# Reading substitutions in a minibinder against a transglutaminase-like protein

The target is a transglutaminase-like domain-containing protein from Rhodobacterales, and the sequence used here may represent just one domain of it.

Target sequence: MAVDPVQASLNGRFTYRPDRGESWRILTGEDPVEGDCEDYALTLIWLYEARSMLRFWWGLITLKYVLWHCTGPGGGGHVVVWCRGRGWTDNIQRKMVPNLPPTYRRRFPYILPTLLLKFGLRPLLSRR

The site of interest spans helices, strands and loops, and is rich in tryptophan and other nonpolar residues, with a few arginines among them. The binder is a helical miniprotein of 75 residues.

Starting binder: PSAEEFMLLFKAALIAVAAFLEAYAEGGELPMDRALEIFEKRIKKVEKIDPKLGAAARKVYKLLRETFEEVRRSQ

Structure prediction before any mutation:
Amino acid sequence: MAVDPVQASLNGRFTYRPDRGESWRILTGEDPVEGDCEDYALTLIWLYEARSMLRFWWGLITLKYVLWHCTGPGGGGHVVVWCRGRGWTDNIQRKMVPNLPPTYRRRFPYILPTLLLKFGLRPLLSRR
Amino acid sequence: PSAEEFMLLFKAALIAVAAFLEAYAEGGELPMDRALEIFEKRIKKVEKIDPKLGAAARKVYKLLRETFEEVRRSQ
């Protein structure tokens, strides 16, 4: 029912732009941001981890968060995130739900190596 | 975690990657049981060469298995 403050903050400044779907990015700006489903998921995780790249990657490595490829409600490829102890969310639901709606067809997880491929095989030396 | 612990876990996750990619290449979808089986086979080889990395990979294996069971139950 209620959206947590971190997710609510992202929801308030995120505009969905599907034609940017080839690159997976963390949207680090404080102003209105634009991205697609994976950008929303990655940014949300990063925000939950206090904008810390170390905590972000730690969350992915320890499977506190697992990104999943699925077929979304429109029939196309889509990315959702499973959050340990909280549930599922994406840029469509914009809140945590205990189970994915039946219109989603879950296909495979993006474990750490899949994420490296999507970031263009560059090491994320971000850092701070 | 210490920098050494982080690097061991990151290397262990990369070993899991290789196993999961191999499982995916076999069938075109990722069968999680097969992926974990291949991962464990690779862990057994690594343990003989680098016991610390092997131990870290065992932790990753347990975490992956438990997580995927937890995800399965959340449907």
């Amino acid at each position: 029912m209620a959206v947590d403050p971190v997710q609510a903050s992202l929801n308030g400044r995120f505009t969905y732009r599907p034609d940017r779907g080839e690159s997976w990015r963390i949207l680090t700006g404080e102003d209105p941001v634009e991205g697609d489903c994976e950008d929303y998921a990655l940014t949300l995780i990063w925000l939950y981890e206090a904008r810390s790249m170390l905590r972000f990657w730690w969350g992915l490595i320890t499977l506190k968060y697992v990104l999943w490829h699925c077929t979304g409600p429109g029939g196309g490829g889509h990315v959702v995130v499973w959050c340990r102890g909280r549930g599922w969310t994406d840029n469509i639901q914009r809140k945590m739900v205990p189970n994915l709606p039946p219109t989603y067809r879950r296909r495979f997880p993006y474990i750490l190596p899949t994420l490296l491929l999507k970031f263009g095989l560059r090491p994320l030396l971000s850092r701070r | 975690p210490s920098a050494e612990e982080f690097m061991l876990l990151f290397k262990a996750a990369l070993i899991a990657v290789a196993a999961f990619l191999e499982a995916y290449a076999e069938g075109g979808e990722l069968p999680m049981d097969r992926a974990l089986e291949i991962f464990e086979k690779r862990i057994k080889k690594v343990e003989k060469i680098d016991p610390k990395l092997g131990a870290a990979a065992r932790k990753v294996y347990k975490l992956l298995r438990e997580t995927f069971e937890e995800v399965r139950r959340s449907q």

All structures and binding outcomes here are computer predictions based on a model's assessment of the interface, not measurements. Each design is made from, and compared with, the template, meaning the best design so far. Target residues are always labelled as such, and all others belong to the binder.

## Design 1: F20→V

With F20→V, the modelled complex seems about as tightly bound as before. The starting binder has no reliable placement on the target, whereas this design sets V20, in helix 1, against target P109. That contact brings no clear advantage, and the starting binder remains the template.

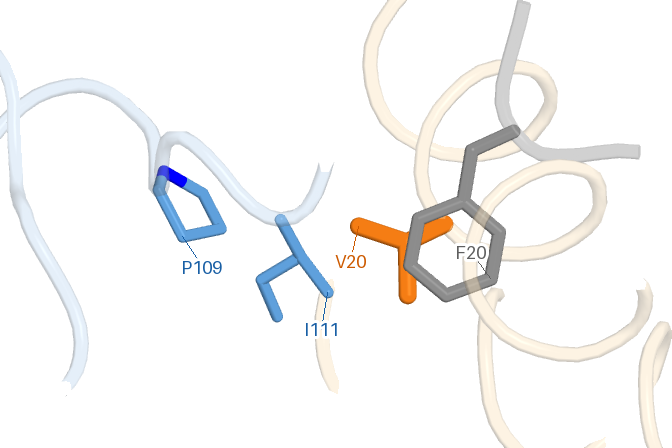
F20→V beside target P109 and I111, with the old side chain gray, the new one orange and target residues blue, as in all close-ups. The close-ups each come from a single predicted structure, whose polar contacts are dashed; a bond that most other predictions lack is treated as absent in the text.

## Design 2: T67→E

Swap in T67→E and the predicted binding ends up weaker. A small polar residue in helix 3 becomes a longer, negatively charged one. Neither version docks convincingly, so contacts cannot explain the loss. T67 stays.

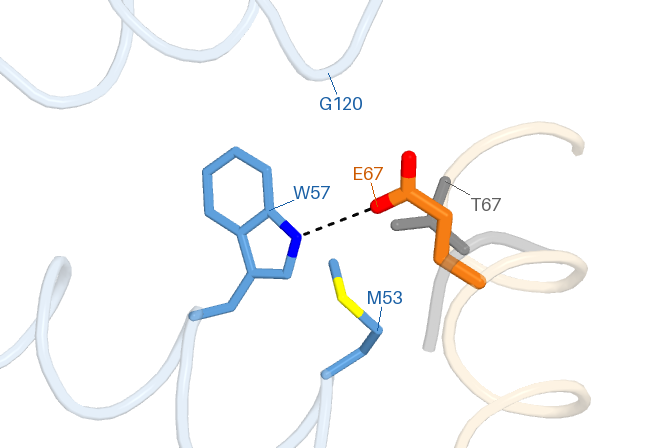
T67→E near target M53, W57 and G120, with the old binder overlaid on the new pose.

## Design 3: P1→M

The P1→M variant's affinity is estimated to be close to the template's. Flexible methionine replaces rigid proline in the N-terminal loop, but the binder's placement remains uncertain. The substitution is not kept.

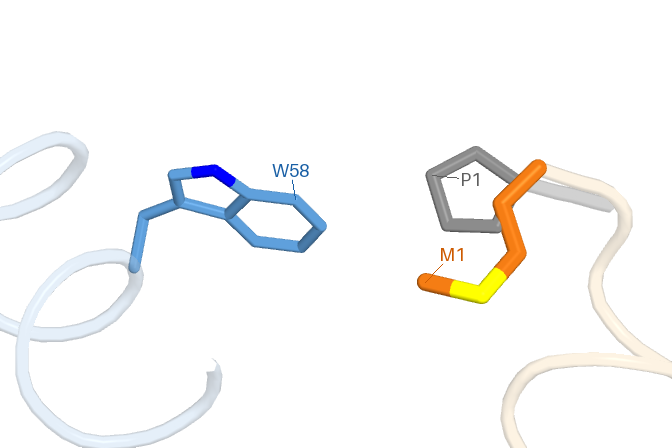
P1→M near target W58, with the old binder overlaid on the new pose.

## Design 4: P1→M + F20→V

The prediction flags P1→M + F20→V as a possible affinity loss. Each substitution is roughly neutral alone, yet changing the terminus and helix 1 together does worse. There is no dependable pose to show why, and the pair is dropped.

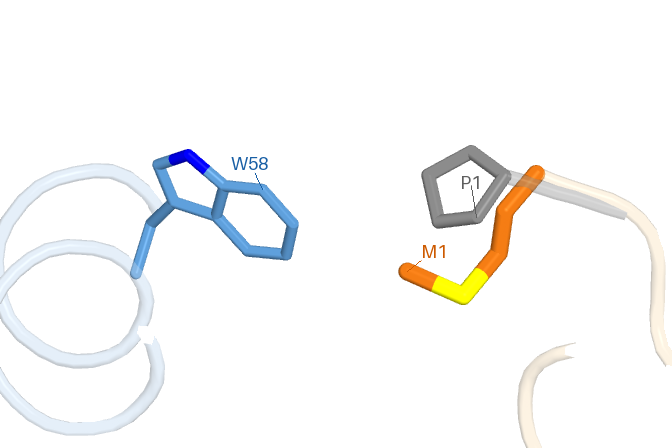
The P1→M half of the pair near target W58, with the old binder overlaid on the new pose.

## Design 5: T67→W

Once T67→W is introduced, the binder is predicted to hold the target more loosely. Tryptophan offers helix 3 a broad aromatic surface, but no settled binding mode emerges. Both replacements for T67 are larger and both do worse, so size may matter, though no contacts confirm this. The template is unchanged.

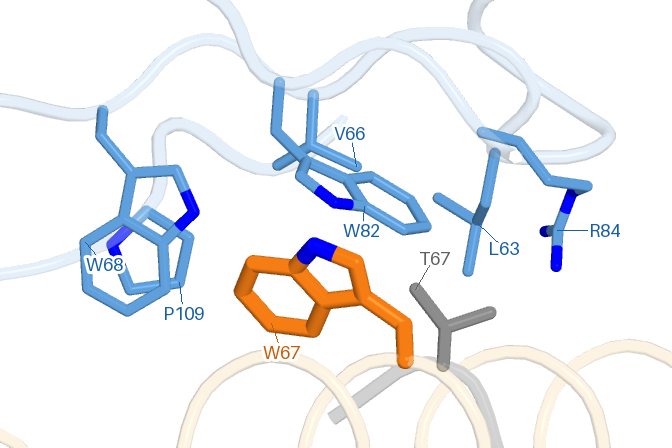
T67→W among target L63, V66, W68, W82, R84 and P109.

## Design 6: V71→I

With V71→I, the computed complex seems about as tightly bound as the template's. Isoleucine adds one carbon to a branched, nonpolar side chain in helix 3. The docking is uncertain before and after, and V71 is retained.

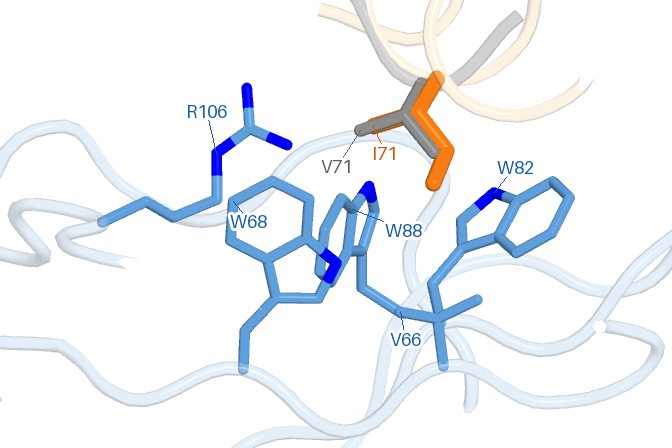
V71→I among target V66, W68, W82, W88 and R106.

## Design 7: L21→N

Swap in L21→N and the result is a stronger predicted binder. The complex now has a defined pose, although N21, in helix 1, makes no consistent contact with the target. Replacing a greasy side chain with a polar amide may favor one orientation over others, but no direct interaction explains the gain. This design becomes the template.

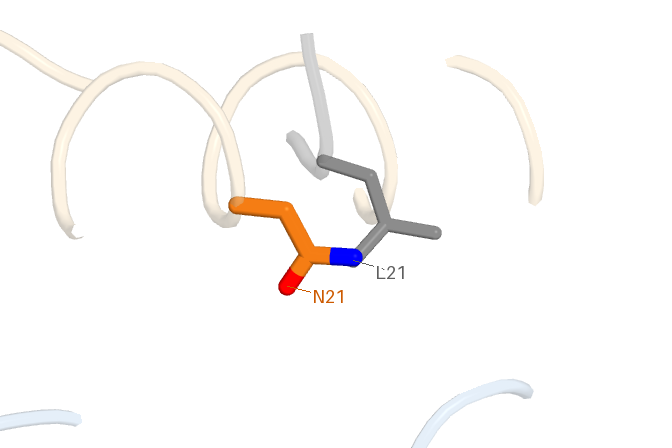
L21→N, with no target residue near enough to be drawn.

## Design 8: L9→T + V17→G

The affinity of L9→T + V17→G is estimated to be far higher than the template's. Both positions lie in helix 1. L9 has no steady partner, whereas T9 rests against target W58 and I61. V17 presses on target I111 and P113, which glycine only grazes.

The interface shifts elsewhere too. E5 gains target W58, and F6 gains target L54 and W57, while A13, L30 and L63 lose their contacts with target P113, F108 and L63, respectively. Removing bulk at position 17 plausibly lets the start of helix 1 settle onto the target's nonpolar helical patch, but neither substitution can be credited alone. Both enter the template.

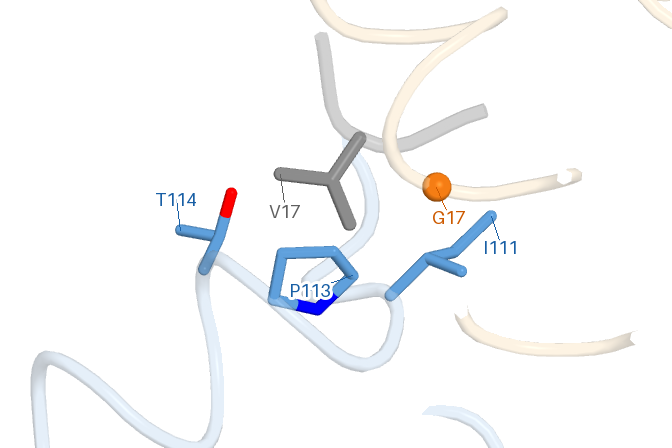
V17→G beside target I111, P113 and T114.

## Design 9: F6→K + R73→F

F6→K + R73→F is flagged for a large predicted loss of affinity. In helix 1, F6 lies against target L54, W57, W58 and I61, and lysine keeps only target W58. Position 73, in helix 3, merely brushes target N99 with either side chain.

E5 also loses target W58, and T9 and A13 lose target I61. New contacts from L63 to target L63 and from the V71 backbone to target R106 do not compensate. Trading an aromatic ring for a charge in a nonpolar patch is the likelier cause, although it is not tested alone. Neither substitution is kept.

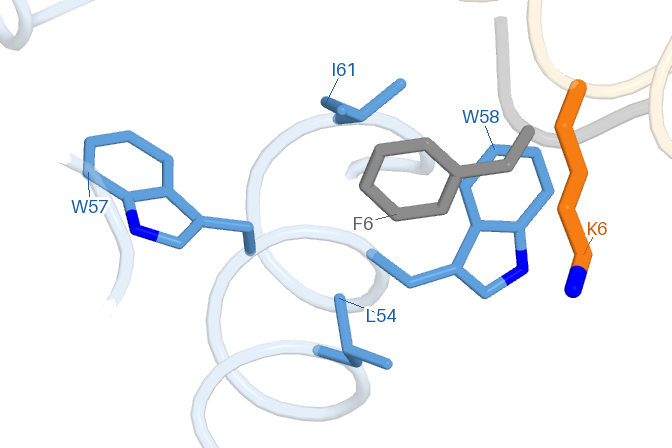
F6→K among target L54, W57, W58 and I61.

## Design 10: M32→F

Once M32→F is in place, the binder is expected to bind much as before. M32, in helix 2, skims target W68 and R106, while phenylalanine makes fuller contact with that tryptophan. Hydrogen bonds appear from Y24 to the backbone of target R107 and from the V71 backbone to target R106. However, V71 stops packing against that arginine, and S74 loses its backbone hydrogen bond with target L100. These changes may cancel, and M32 stays.

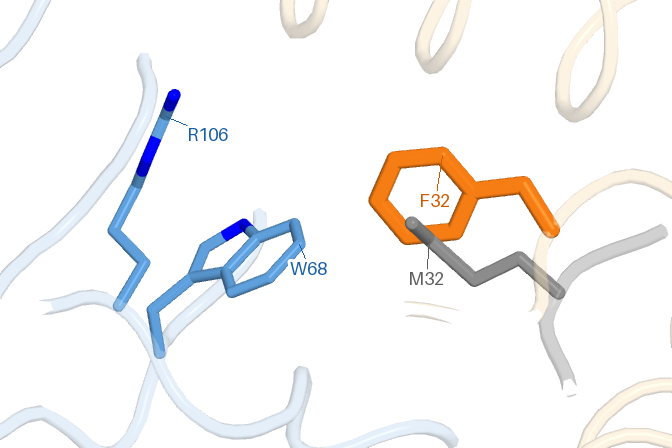
M32→F beside target W68 and R106.

## Design 11: V71→T

With V71→T, the modelled complex seems no more or less tightly bound. V71 nestles among target W68, W82, W88 and R106. Threonine, similar in shape, keeps the tryptophan contacts and hydrogen-bonds to the arginine through both side chain and backbone. The new bonds may only repay the cost of taking a hydroxyl out of water. The template keeps valine.

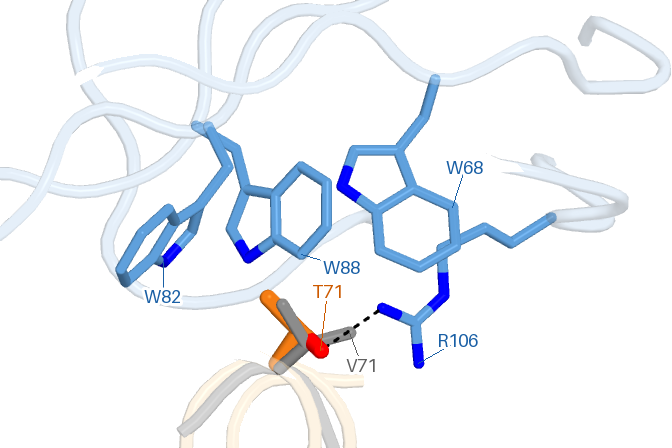
V71→T among target W68, W82, W88 and R106.

## Design 12: L63→D + Q75→M

Swap in L63→D + Q75→M and predicted binding ends up much like the template's. In helix 3, L63 leans on target T62, whereas aspartate only grazes target T62, L63 and R84. At the C-terminus, methionine replaces Q75's hydrogen bond to target R106 with packing.

Y24 gains a hydrogen bond to the backbone of target R107, while T67, V71 and S74 lose contacts with target W82, R106 and L100, respectively. This region appears to tolerate some exchange of contacts. The pair is not carried forward.

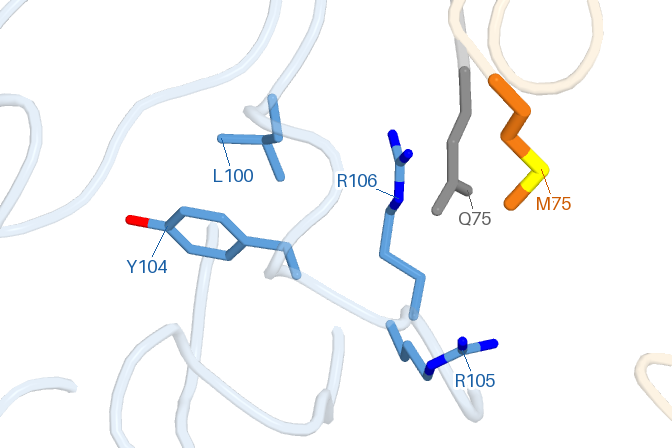
Q75→M near target L100, Y104, R105 and R106.

## Design 13: T9→S + F68→N

The T9→S + F68→N variant's estimated affinity is close to the template's. Serine lacks threonine's methyl group, and it keeps target W58 but loses target I61. In helix 3, F68 touches target W68, while asparagine finds no lasting partner. Neither lost contact seems essential, a reminder that touching the target does not always mean contributing much. The template stands.

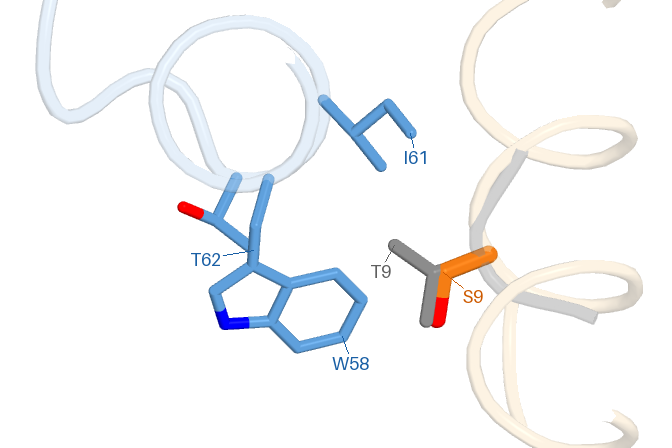
T9→S beside target W58, I61 and T62.

## Design 14: F10→I

The prediction flags F10→I for a large affinity loss. From helix 1, F10 bridges target I61 and the separate helical segment bearing target L112 and L116. Isoleucine reaches only target I61. Nearby, E5, F6 and A13 lose target W58, W57 and I61, respectively.

Because this is a single substitution, the effect traces to position 10. Both side chains are hydrophobic, so the ring's reach and flat shape probably matter. F10 stays.

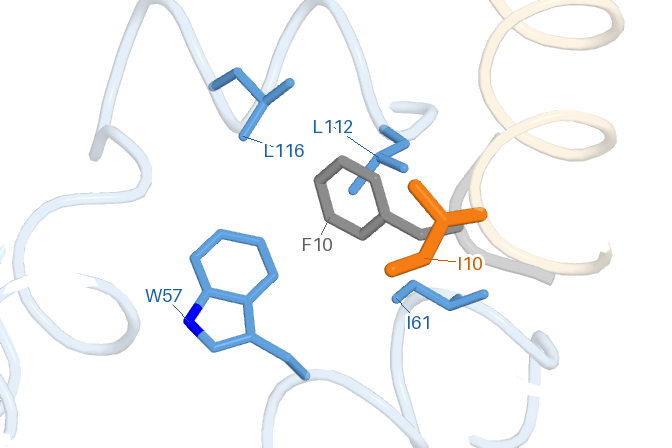
F10→I among target W57, I61, L112 and L116.

## Design 15: V71→Q + Q75→Y

Once V71→Q + Q75→Y is introduced, computed binding stays about the same. Q71 still lies against target W68, W82 and W88, and adds a side-chain hydrogen bond to target W68 and a backbone one to target R106. Y75 preserves the hydrogen bond to that arginine and also rests against it.

Y24 gains contacts with target R107 and L30 with target W68, while the S74 backbone bond to target L100 disappears. A busier interface is not necessarily a better one, and the pair is set aside.

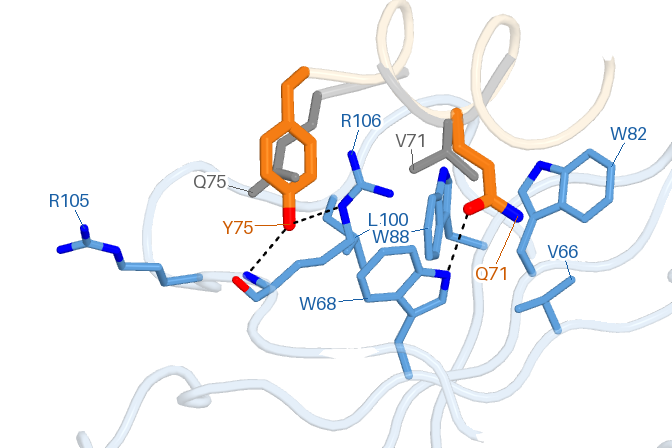
V71→Q + Q75→Y among target V66, W68, W82, W88, L100, R105 and R106.

## Design 16: L14→I + G17→F

With L14→I + G17→F, the modelled complex seems far more loosely bound. L14, in helix 1, sits against target L112 and P113, but isoleucine makes no stable contact. F17 presses on target I111 and P113, which glycine hardly meets.

A13 loses target I61, F68 loses target W68, and a hydrogen bond that N21 makes to target T114 in the current template is broken. The ring may wedge helix 1 away from the surface, which would fit design 8, but the loss of leucine could also be responsible. Both substitutions are discarded.

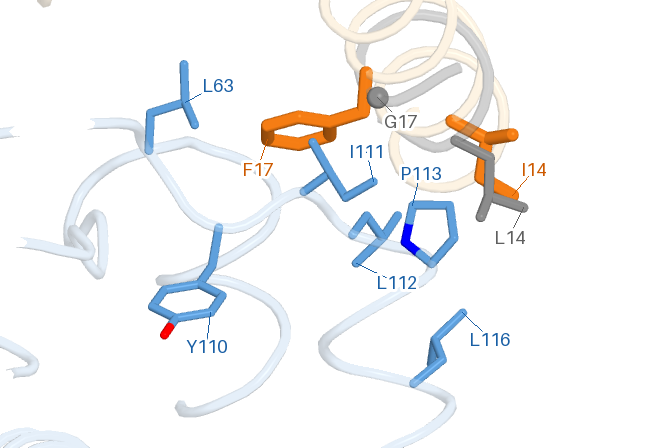
L14→I + G17→F among target L63, Y110, I111, L112, P113 and L116.

## Design 17: S74→Y

Swap in S74→Y and the binder is predicted to end up weaker. Near the end of helix 3, S74 both touches and hydrogen-bonds to target W88, and its backbone pairs with that of target L100. Tyrosine gives these up to lie against target N99, and V71 loses its packing with target R106.

Neutral designs also lose the contacts with target L100 and R106, so the likelier problem is that tyrosine is too large to take serine's place beside target W88. S74 stays.

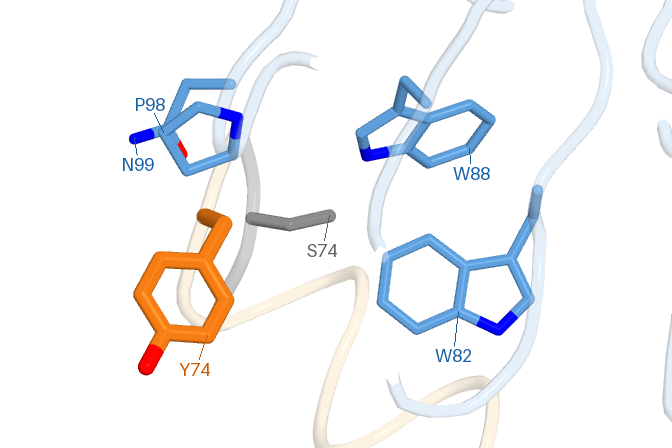
S74→Y near target W82, W88, P98 and N99.

## Design 18: F20→V

The F20→V variant's affinity is estimated to be higher than the template's. F20 contacts target P109, while the smaller valine meets both target P109 and I111. Across the interface, target W82 exchanges T67 for S74 as a partner.

The same substitution is neutral in design 1 and part of a losing pair in design 4. Its benefit therefore seems to depend on context, perhaps requiring helix 1 to be seated by the substitutions at positions 9, 17 and 21. It is kept.

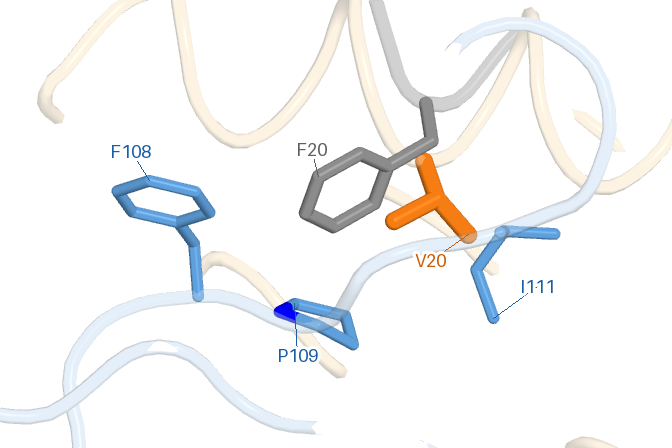
F20→V beside target F108, P109 and I111.

## The resulting binder

Design 18 is the best overall. It carries L9→T + V17→G + F20→V + L21→N, all in helix 1, has a confidently modelled interface, and is predicted to bind far better than the starting binder.

Final sequence: PSAEEFMLTFKAALIAGAAVNEAYAEGGELPMDRALEIFEKRIKKVEKIDPKLGAAARKVYKLLRETFEEVRRSQ

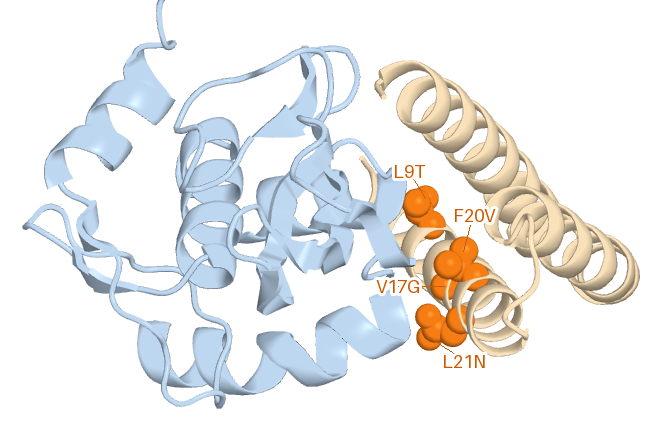
The whole final complex, with the target pale blue, the binder pale orange and side chains that differ from the start shown as orange spheres.

## What this target wants from a binder

The predictions favor a helix 1 that lies close along the target's nonpolar surface. Phenylalanine suits position 10, bridging target I61, L112 and L116, and probably position 6, against target L54, W57, W58 and I61. Around these rings, the favored arrangement has a small residue such as threonine at 9, leucine at 14 against target L112 and P113, glycine at 17, and a compact valine at 20 against target P109 and I111. Polar N21 hydrogen-bonds to target T114, and Y24 covers target F108 and P109.

Helix 3 engages the cluster of target W68, W82 and W88. Position 71 accepts valine, threonine or glutamine there, while position 74 favors the small, hydrogen-bonding serine over tyrosine. Positions 32, 63, 68 and 75 appear tolerant of the changes tried, with no predicted reward for extra contacts.

The predictions argue against replacing the ring at 10 with isoleucine or putting a large aromatic at 74. From paired substitutions, they also caution against charge at 6 and against bulk at 17 combined with isoleucine at 14. Larger residues at 67 are disfavored too, at least in the starting binder.